Target, a carrier domain-containing protein from Streptomyces, possibly one domain of a longer chain: MNIREEVVTVLRGIGFRDDELTDGTVLAADLGIDSTELVEIVVALEQHFGIRVDMDEEGAFRTFGDLVACADRLMSVREG
Starting binder, a nanobody of 126 residues: QVQLQESGGGLVQAGGSLTLSCAVSGLTYPPNAMGWFRQAPGKEREFVAAIKIYFGTTYYTDSVKGRFTISRDNAKNTVFLQMNSLKPEDTAVYYCAAWEKNPTPGQLTVGGADYWGQGTQVTVSS

Predicted starting complex, target first:
């Protein structure tokens, strides 16, 4: 499983294009994502991966790379 | 070429209802948002309503809240503006607009929209 490609798949389903998704892409400034939309994205990732994300514990998600890193870490813990 | 095609305008008495529709064509992918602006004679074009096509979030200017409802079709290429309890002050040319990328609320402006329709006249008689 390629975690990054799966995160891209989830975001593509919400209308984001592959070419706007790099590790440094800022979710709010570059993609226009507000706090409510961020929660919906996190829920979509939870459903896709079968994980639970504690947003208070994970801290702020600022970039696309932060989403990938979160998913990668939680999938590693769950499968390990 | 991207085209936005409005329909549904016309003449209606105060208190009446109209439904506007706008279909987008010529985009590879659905726009991230679509919406409506209006321009009354002698006034600047003003925001009326918008919907984020994928998220479903809706935005309305204060003067139409509770009377107008924006919605989208399942194919994500058409939006509708249901206008109820129409007032003479609602008389304007209504323009469909589209945002190719996900807009912030501050980008729901004339300068922020990427594509425009030709407009449809709505006239509300007293």
């Amino acid at each position: 499983m390629n975690i990054r490609e799966e995160v891209v798949t989830v975001l593509r389903g919400i209308g984001f294009r592959d070419d706007e998704l790099t590790d440094g892409t800022v979710l709010a400034a570059d993609l226009g994502i507000d706090s409510t939309e961020l929660v919906e994205i996190v829920v979509a990732l939870e459903q896709h991966f079968g994980i639970r994300v504690d947003m208070d514990e994970e801290g702020a998600f600022r970039t696309f790379g932060d989403l990938v890193a979160c998913a990668d870490r939680l999938m590693s813990v769950r499968e390990g | 070429q991207v085209q936005l095609q409005e329909s549904g305008g016309g003449l209606v008495q105060a208190g009446g209802s109209l439904t506007l529709s706008c279909a987008v064509s010529g985009l590879t992918y659905p726009p991230n948002a679509m919406g409506w602006f209006r321009q009354a004679p002698g006034k600047e074009r003003e925001f009326v309503a918008a919907i984020k096509i994928y998220f479903g979030t809706t935005y309305y200017t204060d003067s139409v809240k509770g009377r107008f409802t924006i919605s989208r079709d399942n194919a994500k290429n058409t939006v509708f503006l249901q206008m109820n309890s129409l007032k003479p002050e609602d008389t304007a040319v209504y323009y469909c607009a589209a945002w190719e990328k996900n807009p912030t609320p501050g980008q729901l402006t004339v300068g922020g929209a990427d594509y425009w329709g030709q407009g449809t006249q709505v006239t509300v008689s007293s």

Carrier domains hold the intermediates of a biosynthetic pathway on a flexible arm attached to a conserved serine. The site considered here combines two target loops, Gly15 to Arg17 and Gly32 to Asp34, with helical residues that include Ile14, Leu31, Glu37, Glu40 and Ile41. It therefore offers a greasy patch (Ile14, Phe16, Ile41), a positive charge (Arg17), several acids and some exposed backbone.

Both chains are numbered sequentially as shown, without an antibody numbering scheme. The structures and affinity effects described below are model predictions, and experiments might show something different.

In the starting binder, Phe55 of CDR2 lies across Ile14, Phe16, Glu37, Glu40 and Ile41 of the target, and its neighbour Tyr54 rests on Ile14 and Gly15. Lys52, also in CDR2, forms a salt bridge with target Glu37. In CDR1, the Asn32 side chain hydrogen-bonds to the backbone of Gly15. In CDR3, Glu100 pairs with Arg17, Asn102 contacts Phe16 and the backbone of Leu31 and Gly32, and Thr104 sits against Gly32. This binder is the first template.

The replacement Lys101Arg, in CDR3, is expected to enhance affinity, and it is carried forward into the template. Lys101 makes only slight contact with target Glu20. Arg101 forms salt bridges with both Asp19 and Glu20 and also lies against Arg17, whose charge is the same as its own. The two acidic partners probably outweigh that unfavourable proximity.

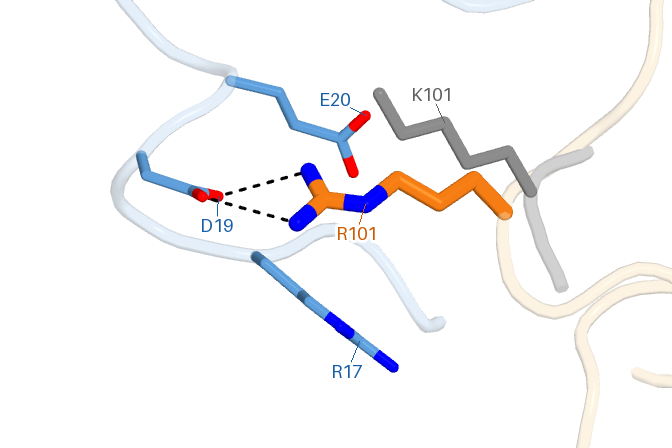
Lys101Arg in close-up, with the old side chain in gray, the new one in orange and target residues Arg17, Asp19 and Glu20 in blue. Dashes in these pictures mark polar contacts in a single prediction; the text goes by what most predictions agree on, which may be fewer bonds.

The next design combines three CDR3 replacements, Thr104Pro + Gln107Glu + Thr109Pro. It is expected to reduce affinity greatly, and the template stays as it was. Thr104 lightly touches Ala28, Ala29 and Gly32 of the target, while Gln107 and Thr109 have no lasting contact with it. With all three changed, the model finds no reliable placement for the binder. Proline restricts the backbone, so two prolines may disturb the loop, but the three effects cannot be separated.

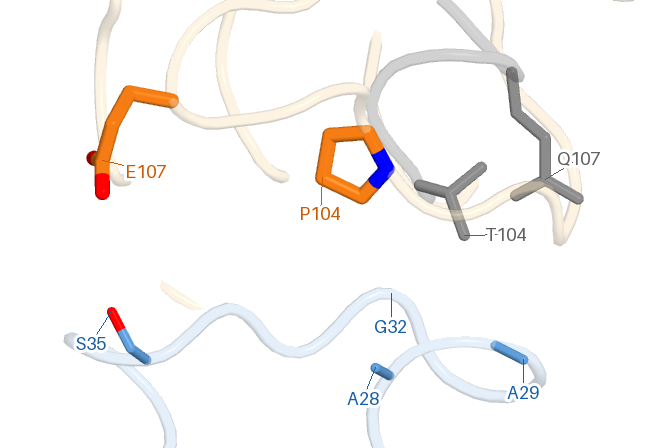
Thr104Pro and Gln107Glu in close-up, with target residues Ala28, Ala29, Gly32 and Ser35.

Asn32Lys, a single replacement in CDR1, is expected to reduce affinity by a large margin, so Asn32 is kept. In the template the Asn32 side chain hydrogen-bonds to the backbone of target Gly15 and rests against that residue. With lysine there, the predicted complex is no longer dependable. A longer, charged side chain may not fit the space that asparagine fills in this particular pose.

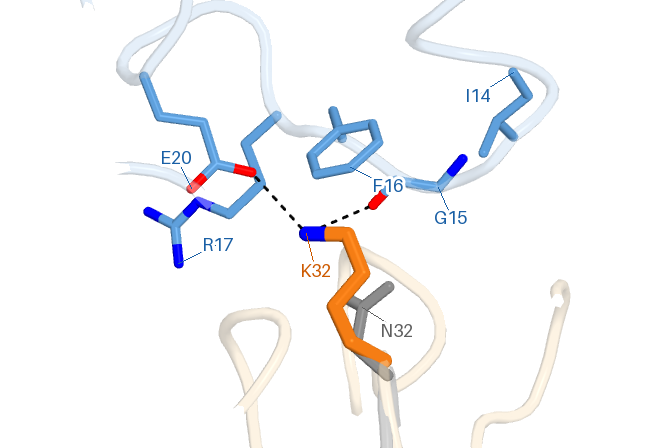
Asn32Lys in close-up, with target residues Ile14, Gly15, Phe16, Arg17 and Glu20.

Tyr29Ser, also in CDR1, is expected to leave affinity about where it was, and it is not carried forward. Neither the tyrosine nor the serine has a stable contact with the target. The near-neutral result is consistent with a position that lies outside the direct interface in this template.

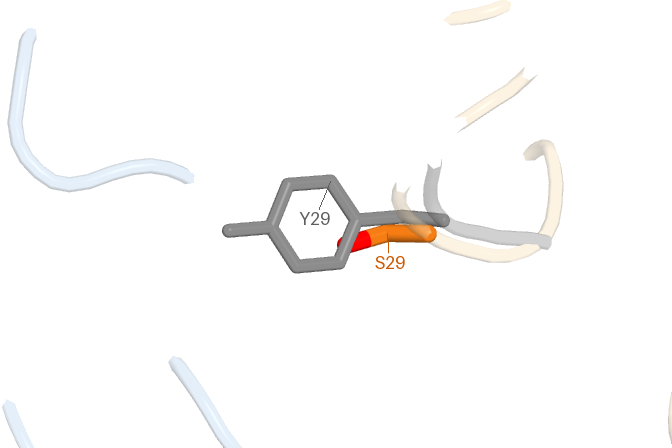
Tyr29Ser in close-up, with no target residue near enough to be drawn.

Tyr54Phe + Phe55Ile + Pro103Ala changes two CDR2 residues and one in CDR3. A large reduction in affinity is expected, and none of the three is kept. Tyr54 rests on target Ile14 and Gly15, Phe55 covers Ile14, Phe16, Glu37 and Ile41, and Pro103 only grazes Gly32. The new combination has no trustworthy placement. Loss of the aromatic ring at position 55 may contribute, though this design cannot show which replacement matters most.

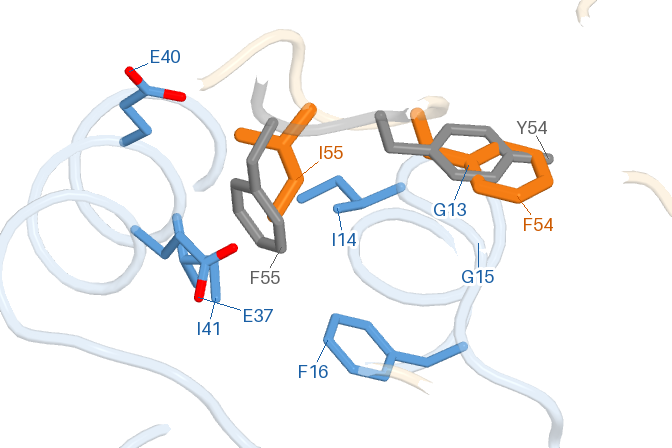
Phe55Ile and Tyr54Phe in close-up, with target residues Gly13, Ile14, Gly15, Phe16, Glu37, Glu40 and Ile41.

Asn102Ser, in CDR3, is expected to reduce affinity severely, and the template keeps its asparagine. The Asn102 side chain lies against target Phe16 and hydrogen-bonds to the backbone of Leu31 and Gly32. For the serine version the model gives no pose that can be relied on. Serine is polar too, but it is shorter, and it may be unable to make all of these contacts at once.

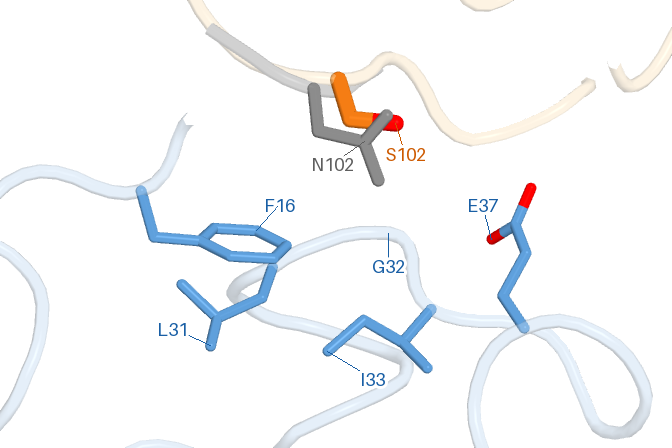
Asn102Ser in close-up, with the variant laid onto the earlier pose and target residues Phe16, Leu31, Gly32, Ile33 and Glu37.

Pro30Ser + Asn32Lys + Arg101Tyr brings together two CDR1 replacements and one in CDR3. This design is expected to enhance affinity, and all three replacements enter the template. The pose shifts. Lys32 now hydrogen-bonds to the backbone of target Gly13 and lies against Ile14 and Gly15, where Asn32 had engaged Gly15 alone. Tyr101 gives up the salt bridges of Arg101 with Asp19 and Glu20, and sits against Phe16 and Arg17 instead. Residue 30 touches nothing on the target before or after.

Elsewhere, Phe55 gains Glu40, and Tyr54 loses Gly15 but keeps Ile14. Asn102 exchanges its hydrogen bonds to Leu31 and Gly32 for new ones to the backbone of Ile14, and its own backbone now bonds to that of Gly15. Removing the positive charge at position 101, close to Arg17, may help the site accept Lys32, which fared badly alone. The three contributions remain entangled.

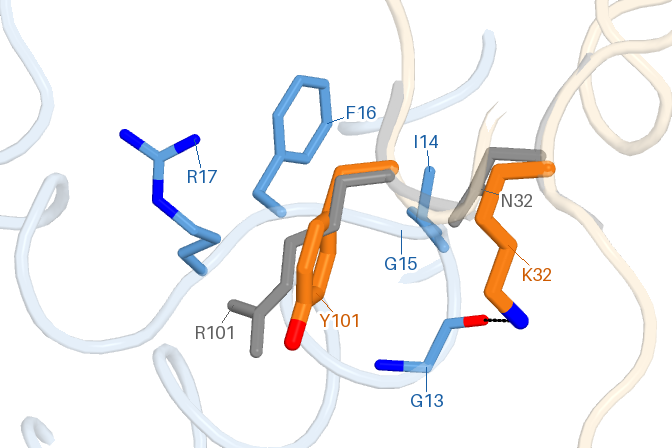
Arg101Tyr and Asn32Lys in close-up, with the old binder laid onto the new pose and target residues Gly13, Ile14, Gly15, Phe16 and Arg17.

Lys32Leu + Phe55Tyr + Tyr59Ser is tried on this new template. It is expected to reduce affinity greatly, and nothing is carried forward. Lys32 holds the backbone of target Gly13, Phe55 covers the patch from Ile14 to Ile41, and Tyr59 only skims Glu37. No credible placement is found for the triple variant. Leucine cannot supply the polar contact made by Lys32, which may be part of the cause, but the blame cannot be divided among the three.

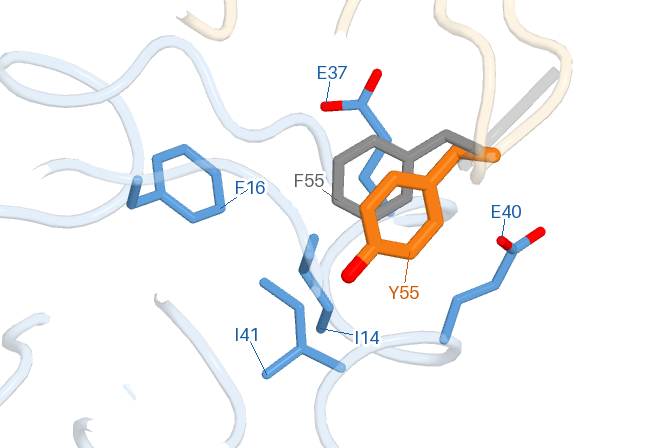
Phe55Tyr in close-up, with the variant laid onto the earlier pose and target residues Ile14, Phe16, Glu37, Glu40 and Ile41.

Lys52Phe + Tyr101Phe + Thr104Ser is expected to reduce affinity, and the template is unchanged. Lys52 forms a salt bridge with target Glu37, Tyr101 rests on Phe16 and Arg17, and Thr104 sits against Leu31. In the shifted pose all three new residues lack stable contacts. Lys32 also loses Ile14, and the Asn102 side chain loses its hydrogen bonds to Ile14 and Gly15. Phenylalanine cannot replace the charge of Lys52, a likely but unproven contributor.

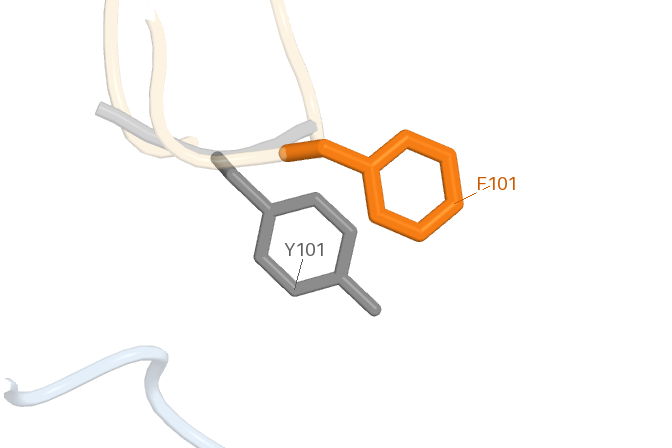
Tyr101Phe in close-up, with the old binder laid onto the new pose and no target residue near enough to be drawn.

Tyr54Phe, now tested alone, is expected to reduce affinity by a large margin, and Tyr54 stays. The replacement removes only a hydroxyl group and keeps the aromatic ring that rests on target Ile14, yet the predicted pose becomes unreliable. The hydroxyl therefore seems to matter, although the listed contacts show no hydrogen bond that would explain why.

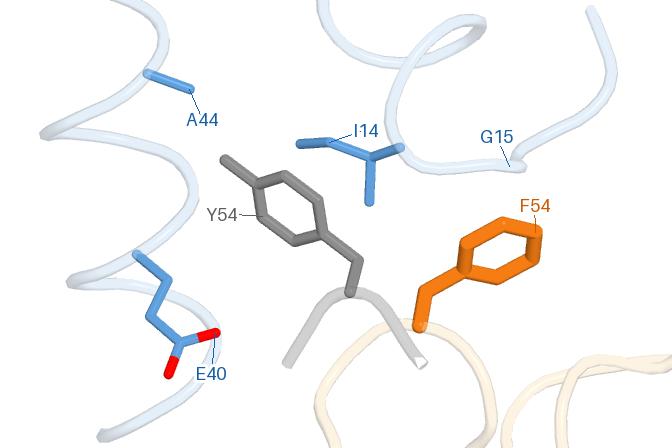
Tyr54Phe in close-up, with target residues Ile14, Gly15, Glu40 and Ala44.

Lys32Arg keeps the positive charge in CDR1. Even so, affinity is expected to fall sharply, and lysine is retained. Arg32 still lies against target Gly15, but the hydrogen bond to the backbone of Gly13 and the contact with Ile14 are gone, and the pose shifts. Charge alone does not appear to be enough here, and the bulkier end of arginine may fit less well.

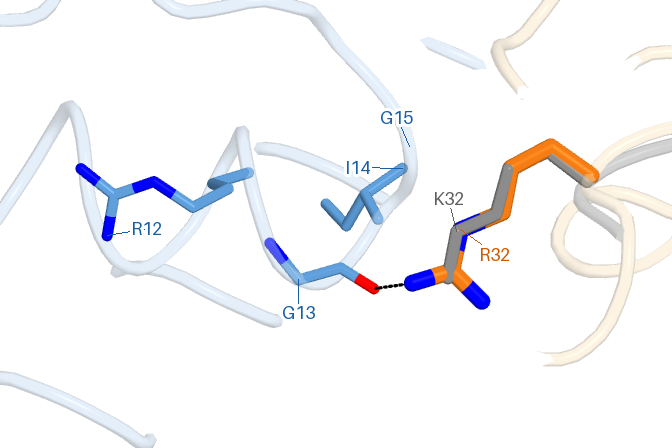
Lys32Arg in close-up, with target residues Arg12, Gly13, Ile14 and Gly15.

Phe55Val + Thr57Asp + Tyr101Met is expected to reduce affinity greatly, and the template does not change. Phe55 spans target Ile14, Phe16, Glu37, Glu40 and Ile41, Thr57 hydrogen-bonds to Glu37, and Tyr101 rests on Phe16 and Arg17. The triple variant cannot be placed with any assurance. Asp57 would bring a negative charge towards Glu37, a plausible source of repulsion, but the other two changes may weigh as much.

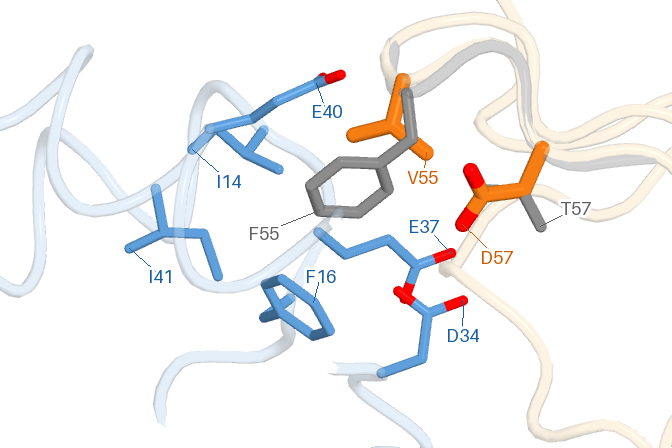
Phe55Val and Thr57Asp in close-up, with the variant laid onto the earlier pose and target residues Ile14, Phe16, Asp34, Glu37, Glu40 and Ile41.

Asn102Glu is expected to leave affinity essentially unchanged, and asparagine remains in the template. This is surprising from the contacts alone. Asn102 touches target Phe16 and hydrogen-bonds to the backbone of Ile14 and Gly15, whereas Glu102 lies near the like-charged Glu37. The model adopts a different pose, so the two interfaces are not directly comparable, and the contacts do not explain how the loss is offset.

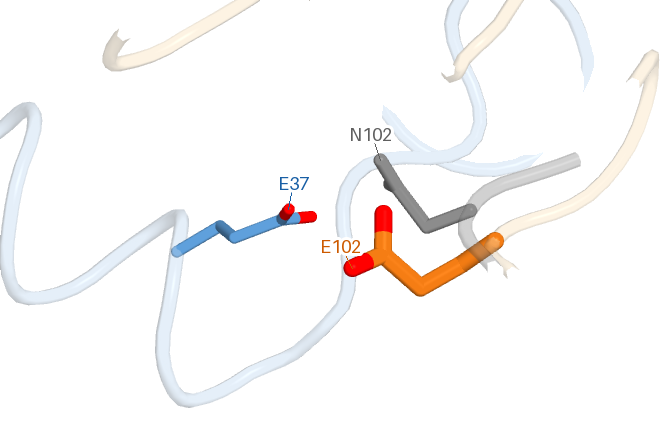
Asn102Glu in close-up, with the old binder laid onto the new pose and target residue Glu37.

Tyr59Phe, at the edge of CDR2, is expected to reduce affinity greatly, so Tyr59 is kept. The tyrosine makes only faint contact with target Glu37, and the phenylalanine makes no steady contact. The pose shifts and Lys32 loses Ile14. Removing a polar hydroxyl is a small change, and these contacts do not account for so large an effect.

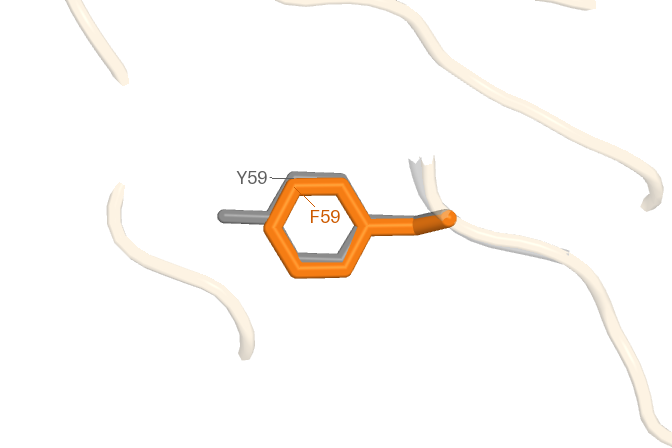
Tyr59Phe in close-up, with the old binder laid onto the new pose and no target residue near enough to be drawn.

Tyr54His is expected to reduce affinity severely, and Tyr54 again remains. In a different pose, His54 rests on target Phe16 and hydrogen-bonds to Glu20, while the original contact with Ile14 disappears. Histidine is aromatic and polar but smaller than tyrosine, and it may not fill the same space. Its new contacts evidently do not compensate in the prediction.

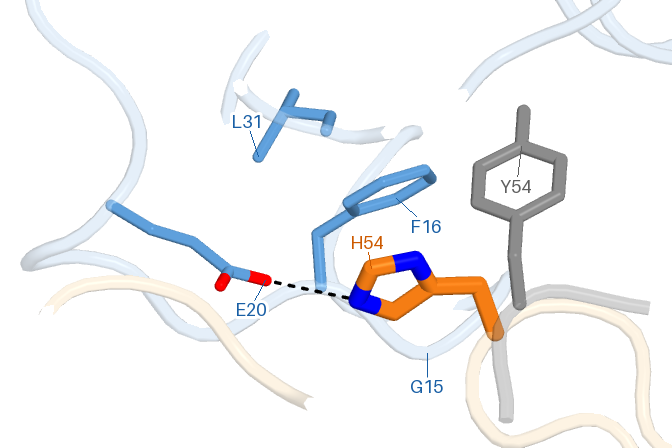
Tyr54His in close-up, with the old binder laid onto the new pose and target residues Gly15, Phe16, Glu20 and Leu31.

Tyr29Ser returns, this time on the template with Ser30, Lys32 and Tyr101. Here it is expected to enhance affinity, and it joins the template. As before, neither side chain has a steady contact with the target. The contacts give no reason for the gain, which may depend on the altered surroundings in CDR1.

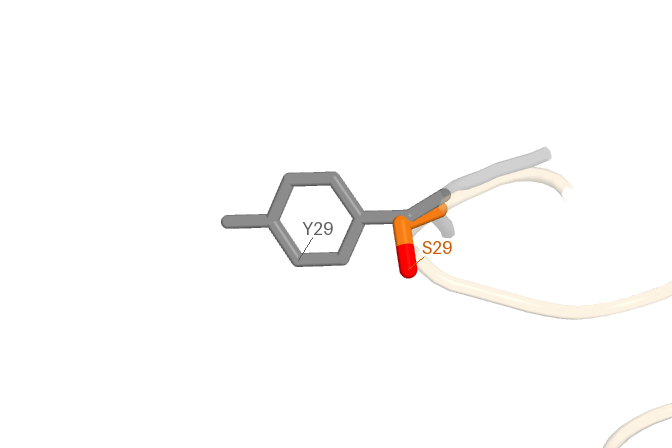
Tyr29Ser in close-up on the later template, with no target residue near enough to be drawn.

This last template is the best design overall, and its predicted affinity is far better than that of the starting binder. It differs by Tyr29Ser + Pro30Ser + Asn32Lys + Lys101Tyr, and its interface is modelled with confidence.

Best binder: QVQLQESGGGLVQAGGSLTLSCAVSGLTSSPKAMGWFRQAPGKEREFVAAIKIYFGTTYYTDSVKGRFTISRDNAKNTVFLQMNSLKPEDTAVYYCAAWEYNPTPGQLTVGGADYWGQGTQVTVSS

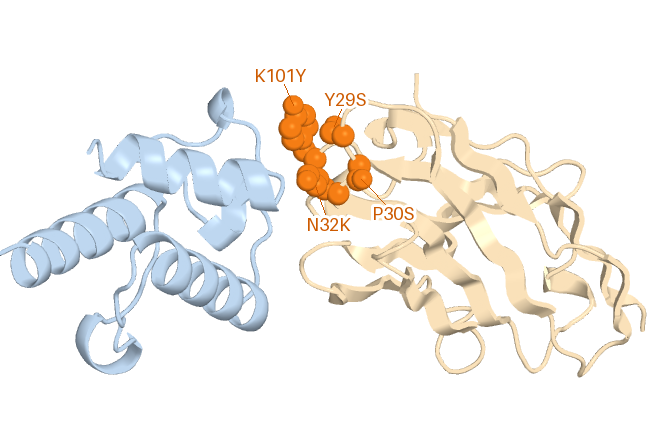
The whole final complex, with the target in pale blue, the binder in pale orange and the side chains that differ from the start as orange spheres.

The predictions favor a binder whose CDR2 covers the greasy patch and reaches the acid beside it. Phe55 is the broadest contact, spanning target Ile14, Phe16, Glu37, Glu40 and Ile41. Isoleucine, tyrosine and valine there all appear in designs that fare much worse, though always alongside other changes, so a large, nonpolar aromatic is a sensible choice rather than a proven need. The case for Tyr54 is firmer, because phenylalanine and histidine each fail there as single replacements. Tyr59 should also stay, even though its contacts do not show why.

Target Glu37 calls for a positive or hydrogen-bonding partner. Lys52 and Thr57 fill those roles, and replacing them with an aromatic or an acid is best avoided, with the caution that both were tested only in combinations.

At position 32 the surroundings decide. Lysine is predicted to fail beside Arg101 but to work with Ser30 and Tyr101, and arginine is no substitute for it in that later setting. At position 101, arginine improves on lysine by reaching target Asp19 and Glu20, while tyrosine, which rests on Phe16 and Arg17, belongs to a still better combination.

Asn102 suits the exposed backbone and Phe16. Serine is predicted to be a poor replacement, whereas glutamate is tolerated through a different pose, so asparagine is favored but not strictly required. Thr104 is best left alone, and prolines in this part of CDR3 are a risk, again on combined evidence. Position 29 shows that a residue without steady contacts can still matter, and that a neutral replacement may merit another test once its neighbours have changed.